Reading a nanobody interface on a Burkholderia cupin domain-containing protein

Target sequence: MNGKIVTGSIHHANNFKPLTVEEGGWQTLKGNPATQVHDFVNNGTMWCALSTWEACAIRETINNYSSIQVLEGDLTITHGDEVIELTAGGLAFFTPGMEVVFEVKTHMREVFTVFGEFNA

Starting nanobody sequence: QVQLQESGGGLVQPGGSLRLSCAASGLISKIDYMSWYRQAPGKERELVATTDSDDGSTQYADSVKGRFTISRDNAKNTVSLQMNSLKPEDTAVYYCNLLAREYKKAKDYWGQGTQVTVSS

Computed backbone of the complex, before any changes:
């Protein structure tokens, strides 16, 4: 992306592909984590995409600086002694080394951005 | 404060069985998930089994399905892991984990670990 603007829309509705538990590095606490992902950018140093989630709970170690914005549905985030609940419009930002429990009670659609190299 | 104490680890031959137990002292808060994790030398800590304290649903790592059974003694806040048909690749330190959450607060409790070694 050297000097080139890349654009996308949160309303994008096609060209989604599944991301497995193994590919996501998730430890499943509840449900069957199944997500569909549409990449806007995925170039080895920045990954920005839409994802959709059904009801589930996972534990994850965050390996990168990253952000999420919830577009619809619900997301509960547990880190340390905090529990944070987000709905549409909610933003969360993460740094490497955080151990987080994510829980989706109904469904969730988000846009996320991950910075830096993605290898765990 | 809450302390977790694992017991039941040890040395066992391939095909053998062990039962791990985890007792929580001082814990009175609501527990959402009771889990067992393991970590082999040079590897990331992985979820082995978990149970949802509200509905009793369970999750298992694919590598242990059909061989391990997680169970809970509701009266004592004790979680156990019955490990059957043990393999050398099950060798690890096993950790008990309790995730307790209440309004806007959480505690993620970890035990000290118990060694399980599967070797002839």
């Amino acid at each position: 992306m050297n000097g080139k603007i890349v654009t996308g829309s949160i309303h994008h509705a096609n060209n989604f592909k599944p991301l497995t538990v193994e590919e996501g590095g998730w430890q499943t606490l509840k449900g069957n984590p199944a997500t569909q992902v549409h990449d806007f950018v995925n170039n080895g140093t920045m990954w920005c995409a839409l994802s959709t989630w059904e009801a589930c709970a996972i534990r994850e170690t965050i390996n990168n600086y990253s952000s999420i914005q919830v577009l619809e549905g619900d997301l509960t985030i547990t880190h340390g002694d905090e529990v944070i609940e987000l709905t549409a419009g909610g933003l969360a930002f993460f740094t490497p080394g955080m151990e987080v429990v994510f829980e989706v009670k109904t469904h969730m659609r988000e846009v996320f951005t991950v910075f830096g190299e993605f290898n765990a | 404060q809450v302390q977790l104490q694992e017991s039941g680890g040890g040395l066992v031959q391939p095909g053998g069985s062990l039962r791990l137990s985890c007792a929580a002292s001082g814990l009175i808060s609501k527990i959402d998930y009771m889990s067992w994790y393991r970590q082999a030398p040079g590897k990331e800590r992985e979820l082995v089994a978990t149970t949802d304290s509200d509905d009793g649903s369970t999750q298992y790592a694919d590598s242990v399905k059909g061989r391990f059974t997680i169970s809970r003694d509701n009266a004592k806040n004790t979680v156990s892991l019955q490990m059957n048909s043990l393999k050398p690749e099950d060798t690890a330190v096993y950790y008990c984990n309790l995730l307790a959450r209440e309004y806007k607060k959480a505690k993620d409790y970890w035990g000290q670990g118990t060694q399980v070694t599967v070797s002839s």

The site runs across target strand residues Q27 to K30, A57, R59, T78, E82, V83, E99, V101 and E103, with G31, G80 and D81 in loops. It offers charges of both signs, nonpolar patches and accessible backbone. Residues are numbered sequentially along each chain, not by an antibody scheme. All structures and binding outcomes here are computed predictions, with no measurement behind them. Each design is compared with the parent sequence, meaning the best so far, and every change is in the nanobody.

What follows from S35R+Q59L+E102V+D108Y, spread over all three CDRs?

Prediction: Binding is far weaker, and no reliable pose emerges. In the parent, nanobody Q59 lies against target T28, L29 and K30 and hydrogen bonds to the G31 backbone, while nanobody D108 pairs with target R59. Leucine cannot make that hydrogen bond and tyrosine lacks the charge, but no change can be singled out.

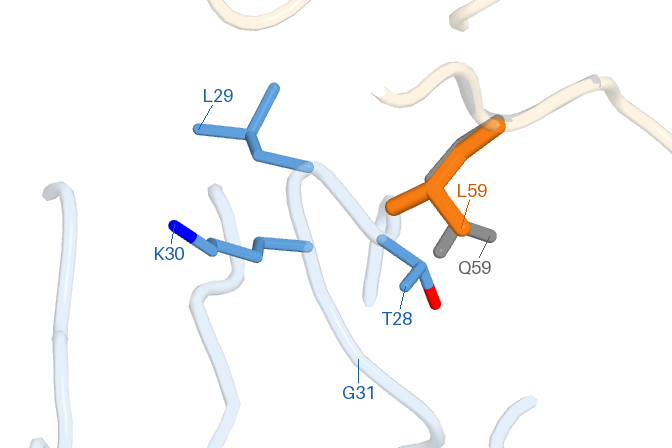
Q59L is overlaid on the parent's pose near target T28 to G31, with the old side chain gray, the new one orange and target residues blue. Dashes in these pictures mark polar contacts in a single prediction; only those that persist from model to model count as bonds in the text.

How does D52Y+Q59W+K105N+D108E, in CDR2 and CDR3, compare?

Prediction: It ranks far worse, also without a dependable pose. Nanobody D52 loses the charge that pairs with target K30, and a bulky ring replaces Q59 beside the same strand. Crowding is plausible, although lengthening D108, the partner of target R59, may also matter.

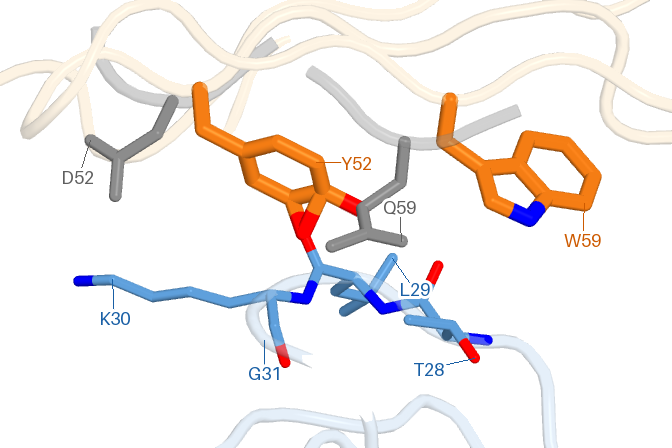
Q59W and D52Y are shown with target T28, L29, K30 and G31.

What does K107G do in CDR3?

Prediction: Binding is stronger, and this design becomes the parent. The lysine has no steady target contact, whereas glycine just reaches target G80 and D81. Nanobody A106 now rests on target V83 but loses its backbone hydrogen bond to D81, and other contacts shift too. Removing the side chain may let the loop settle more comfortably.

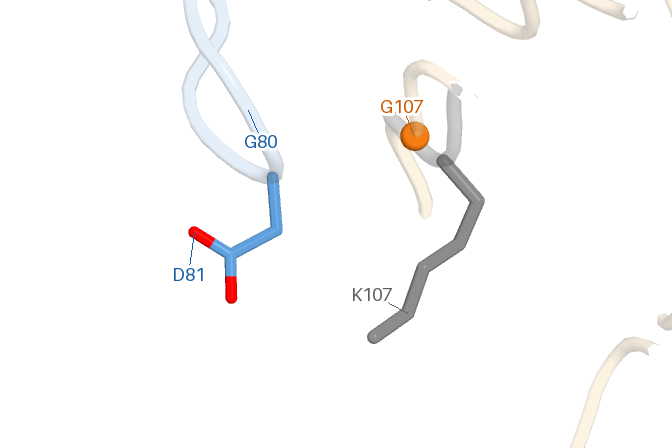
K107G is shown with target G80 and D81.

What about A106I, next door?

Prediction: Binding is far weaker. Isoleucine sits against target V83 just as alanine does, and the only loss is the distant packing of nanobody Q59 on target K30. The contacts do not explain so large a drop, though a branched side chain may fit this part of the loop poorly.

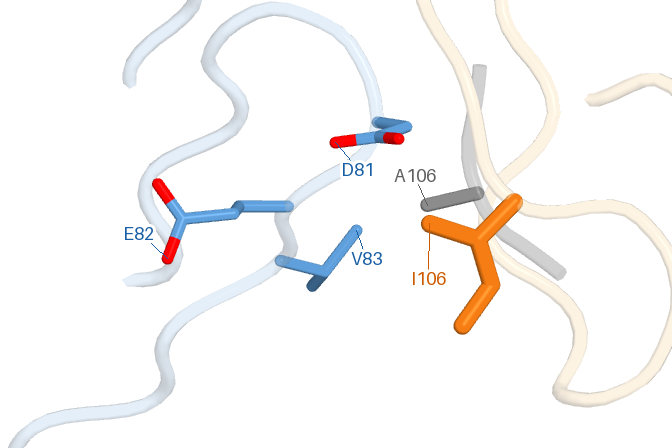
A106I is shown with target D81, E82 and V83.

How does D52A+R101T, in CDR2 and CDR3, fare?

Prediction: It ranks better and is carried forward. Nanobody D52 gives up its salt bridge to target K30, and R101 gives up its bridge to target E103. The smaller replacements make only light contact, A52 with K30 and T101 with target T78 and V83. Nanobody D54 now pairs with K30, which suggests that a neighboring acid can take over the job.

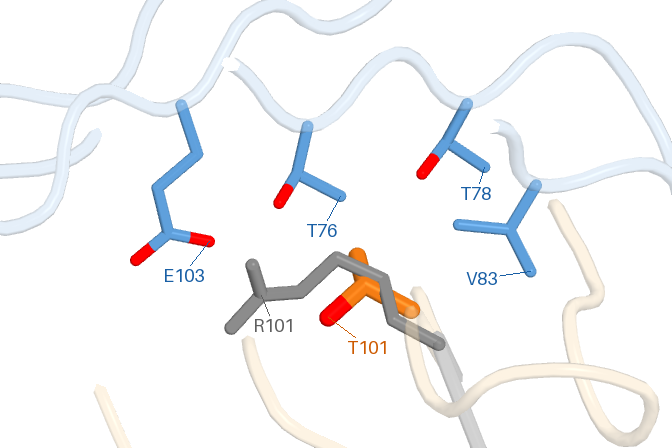
R101T is shown with target T76, T78, V83 and E103.

What is the effect of S29L+D32K+Y33F in CDR1 together with K105R in CDR3?

Prediction: The set improves binding and becomes the parent. Nanobody D32 has no steady contact, but K32 forms a salt bridge with target E103. F33 keeps the tyrosine's packing on target L29, K30 and A57 while dropping its contact with E103, hydrogen bond included. Nanobody L29 stays out of contact, R105 grazes target D81 and V83, and A106 regains its backbone bond to D81. The new charge pair is an appealing explanation, but it is not tested alone.

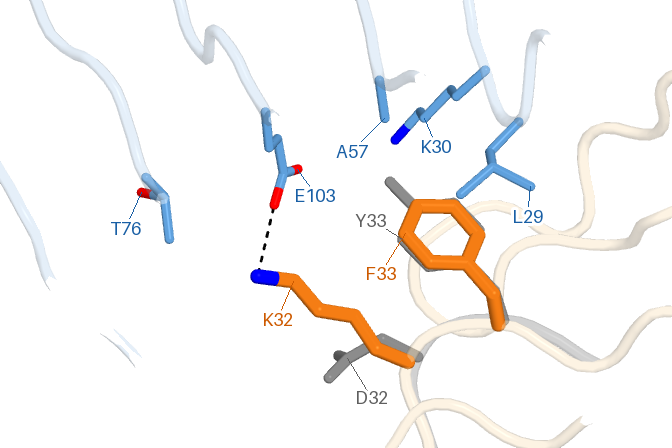
Y33F and D32K are shown with target L29, K30, A57, T76 and E103.

Where does S53T+Y103G, in CDR2 and CDR3, rank?

Prediction: It ranks better, and both changes are kept. Neither old residue holds a steady contact, nor does T53, and G103 only brushes target V83. However, nanobody K104 recovers a backbone hydrogen bond to V83 seen in the starting design. Glycine's flexibility may help the loop line up with that strand.

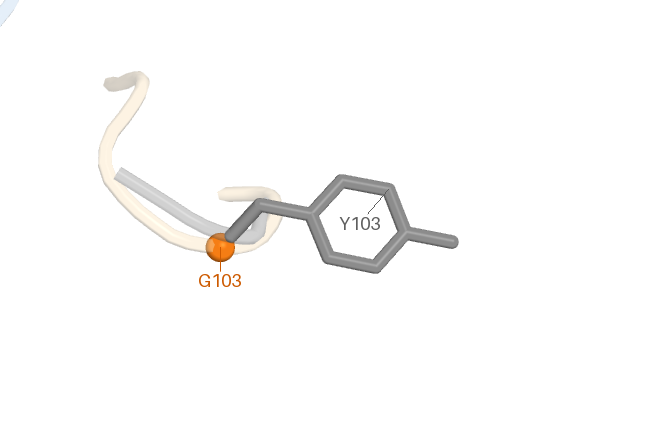
Y103G is shown with no target residue close enough to be drawn.

What happens with K32H+S57I+T101N+D108Y, across the three CDRs?

Prediction: Binding is much weaker, with no trustworthy pose. The changes remove the full charges that pair nanobody K32 with target E103 and D108 with target R59. They also alter T101, which rests on target V83, and S57, at the fringe of target K30. Lost charge pairing is a likely contributor.

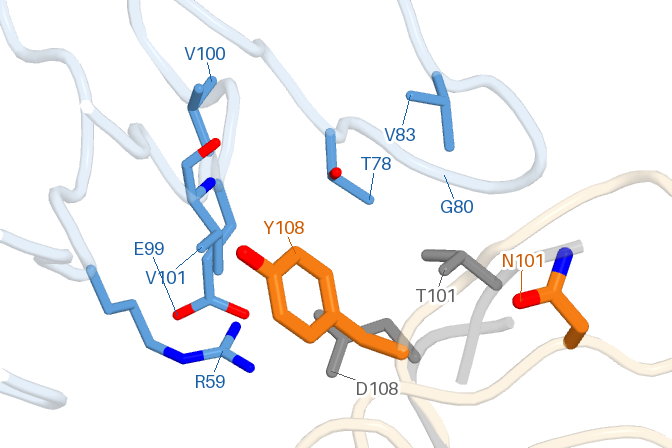
D108Y and T101N are overlaid on the parent's pose near target R59, T78, V83, E99 and V101.

How does F33K+T50S, in CDR1 and CDR2, perform?

Prediction: This design ranks far worse and cannot be placed with confidence. In the parent, both residues cover target L29, and F33 also meets target K30 and A57. Lysine brings a positive charge near K30 and serine lacks threonine's methyl group, so both probably suit this patch less well.

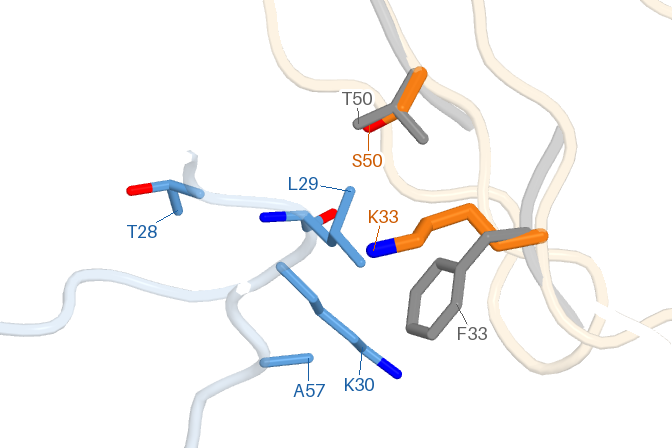
F33K and T50S are overlaid on the parent's pose near target T28, L29, K30 and A57.

What does K104V+A106K do in CDR3?

Prediction: The pair impairs binding. The backbone hydrogen bonds from nanobody position 104 to target V83 and from 106 to target D81 both disappear. K106 lies against V83 instead of D81 and E82, forming no salt bridge with either acid. New contacts, including a backbone bond from nanobody D108 to target G80, apparently do not compensate.

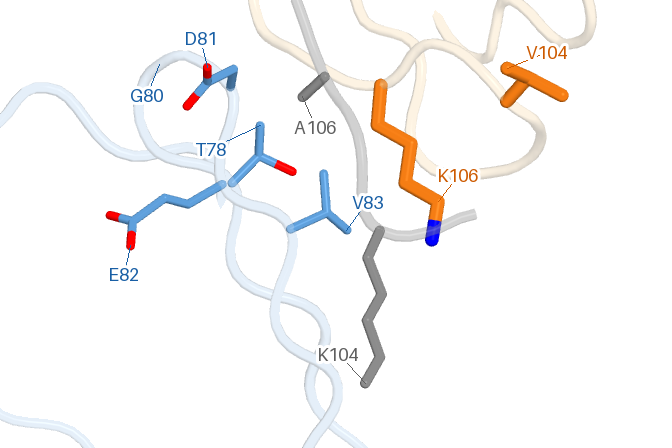
A106K and K104V are shown with target T78 and G80 to V83.

And K104F by itself?

Prediction: Binding is essentially unchanged, so the parent stays. Phenylalanine keeps the same backbone hydrogen bond to target V83 as lysine. The main chain seems to do the work here, with little need for the positive charge.

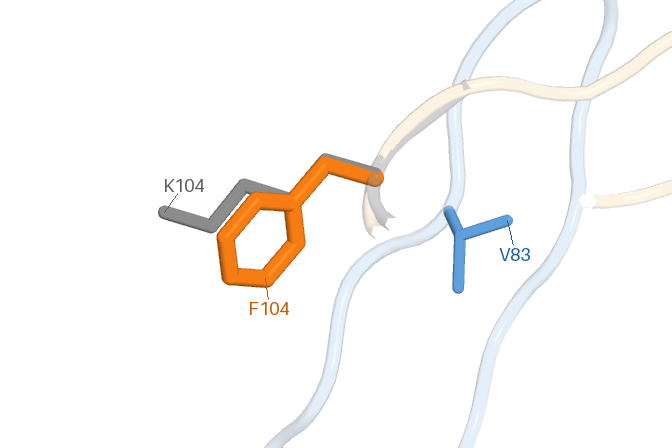
K104F is shown with target V83.

How does S35R+T50S+N97S+G107L, spanning the CDRs, compare?

Prediction: It ranks far worse, with no convincing pose. Nanobody S35 and T50 adjoin target L29, N97 hydrogen bonds to target R59, and G107 lies by target G80. Arginine and leucine could crowd their surroundings, while the two serines could weaken existing contacts. These effects cannot be separated.

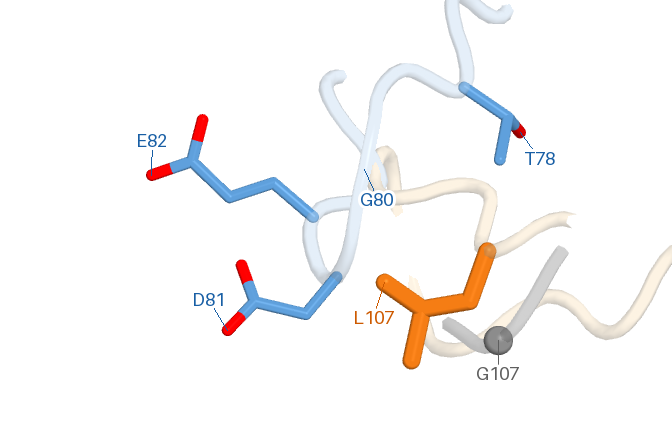
G107L is overlaid on the parent's pose near target T78, G80, D81 and E82.

What comes of Q59Y+G103V, in CDR2 and CDR3?

Prediction: Binding is far weaker. Tyrosine keeps only the contact with target T28, losing glutamine's packing on L29 and K30 and its hydrogen bond to G31. V103 still brushes target V83, but nanobody K104 loses its backbone bond there. Two separate parts of the interface loosen, and either could account for the drop.

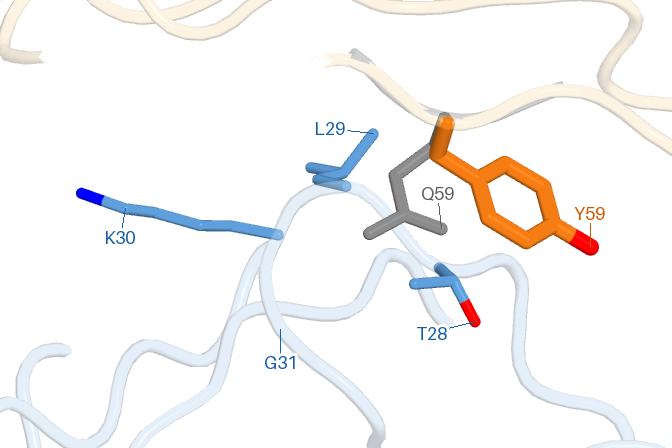
Q59Y is shown with target T28, L29, K30 and G31.

How does D54S+G107M, also in CDR2 and CDR3, rank?

Prediction: It ranks worse. The salt bridge from nanobody D54 to target K30 becomes a hydrogen bond from neutral serine. Methionine finds no steady contact where glycine skims target G80, and nanobody A106 leaves target E82. Weaker charge pairing and a displaced loop are both reasonable explanations.

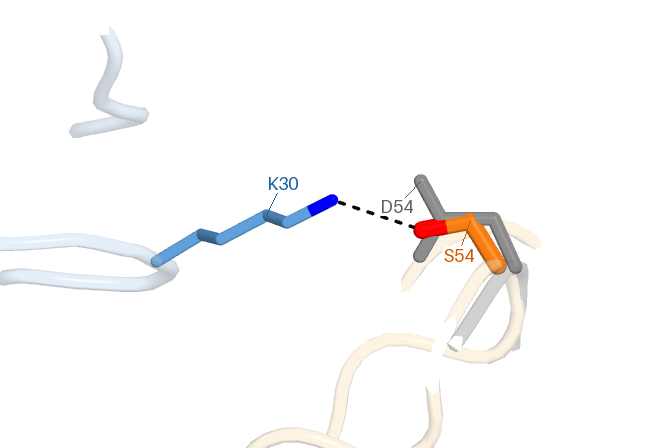
D54S is shown with target K30.

What is expected of F33Y+G103E, in CDR1 and CDR3?

Prediction: Binding is weaker, although the contacts hardly change and offer no clear reason. Tyrosine covers target L29, K30 and A57 like phenylalanine, without recovering its earlier hydrogen bond to target E103. The new glutamate grazes target V83 as glycine does, and might stiffen the loop or add unwelcome charge near an acidic surface.

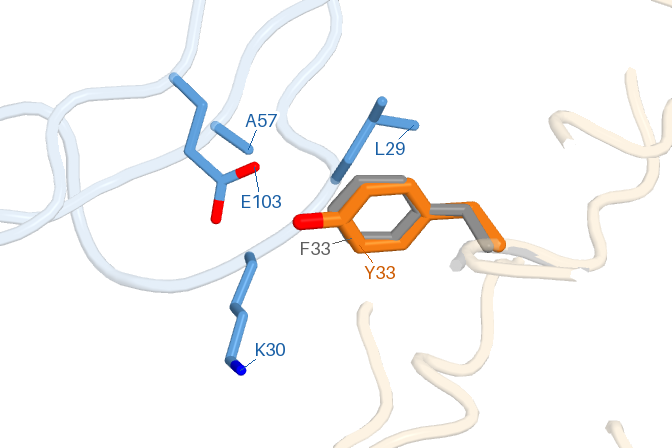
F33Y is shown with target L29, K30, A57 and E103.

What does S35T+K104N, in CDR1 and CDR3, do?

Prediction: It ranks about level with the parent and is not kept. Threonine, like serine, only skims target L29, and asparagine preserves the backbone bond to target V83. Added packing of nanobody Y37 on target Q27 and L99 on target T78 brings no clear gain.

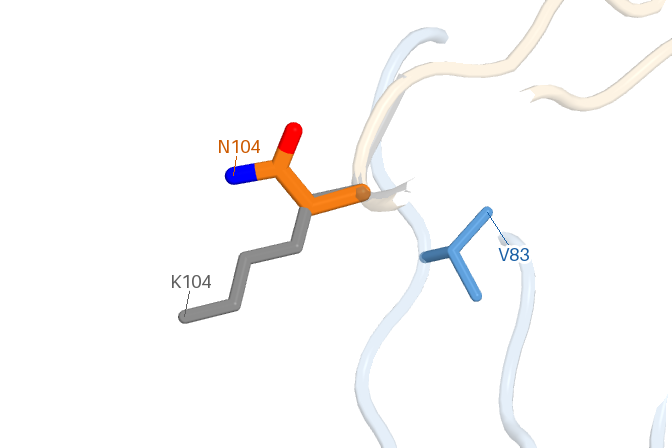
K104N is shown with target V83.

The best design overall is the parent established by S53T+Y103G, which also carries K107G, D52A+R101T and S29L+D32K+Y33F+K105R. It ranks far better than the start and has a confidently predicted interface.

Final nanobody sequence: QVQLQESGGGLVQPGGSLRLSCAASGLILKIKFMSWYRQAPGKERELVATTATDDGSTQYADSVKGRFTISRDNAKNTVSLQMNSLKPEDTAVYYCNLLATEGKRAGDYWGQGTQVTVSS

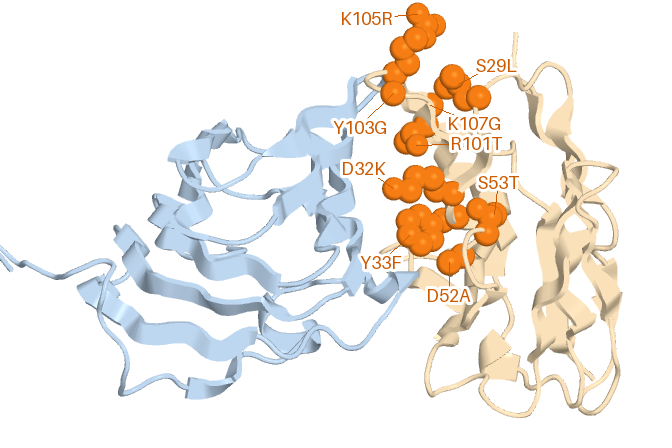
The final complex shows the target in pale blue and the nanobody in pale orange, with side chains that differ from the start as orange spheres.

Along target Q27 to G31, the predictions favor nonpolar cover and a well-placed amide. Nanobody F33 and T50 cover target L29, framework L47 meets Q27, and Q59 lies along the strand and bonds to the G31 backbone. Every design replacing Q59 ranks far worse, though always with other changes.

Around the target's charges, the favored design supplies complementary partners. Nanobody D54 and D55 pair with target K30, K32 with target E103, and framework R45 with target E99. Target R59 is held by the acid D108 and by hydrogen bonds from Y37 and N97. Individual salt bridges can be traded, as D52A+R101T shows.

Along target G80 to V83, the predictions favor backbone pairing from nanobody positions 104 and 106 in a loop of mostly small residues: T101, G103, A106 and G107. Nearby, L99 covers target V101, and position 104 accepts lysine, phenylalanine or asparagine. The clearest things to avoid are isoleucine at 106 and a return to lysine at 107, each tested alone. Combined changes also argue against enlarging G103, placing arginine at 35, lysine at 33, or removing the acid at 108.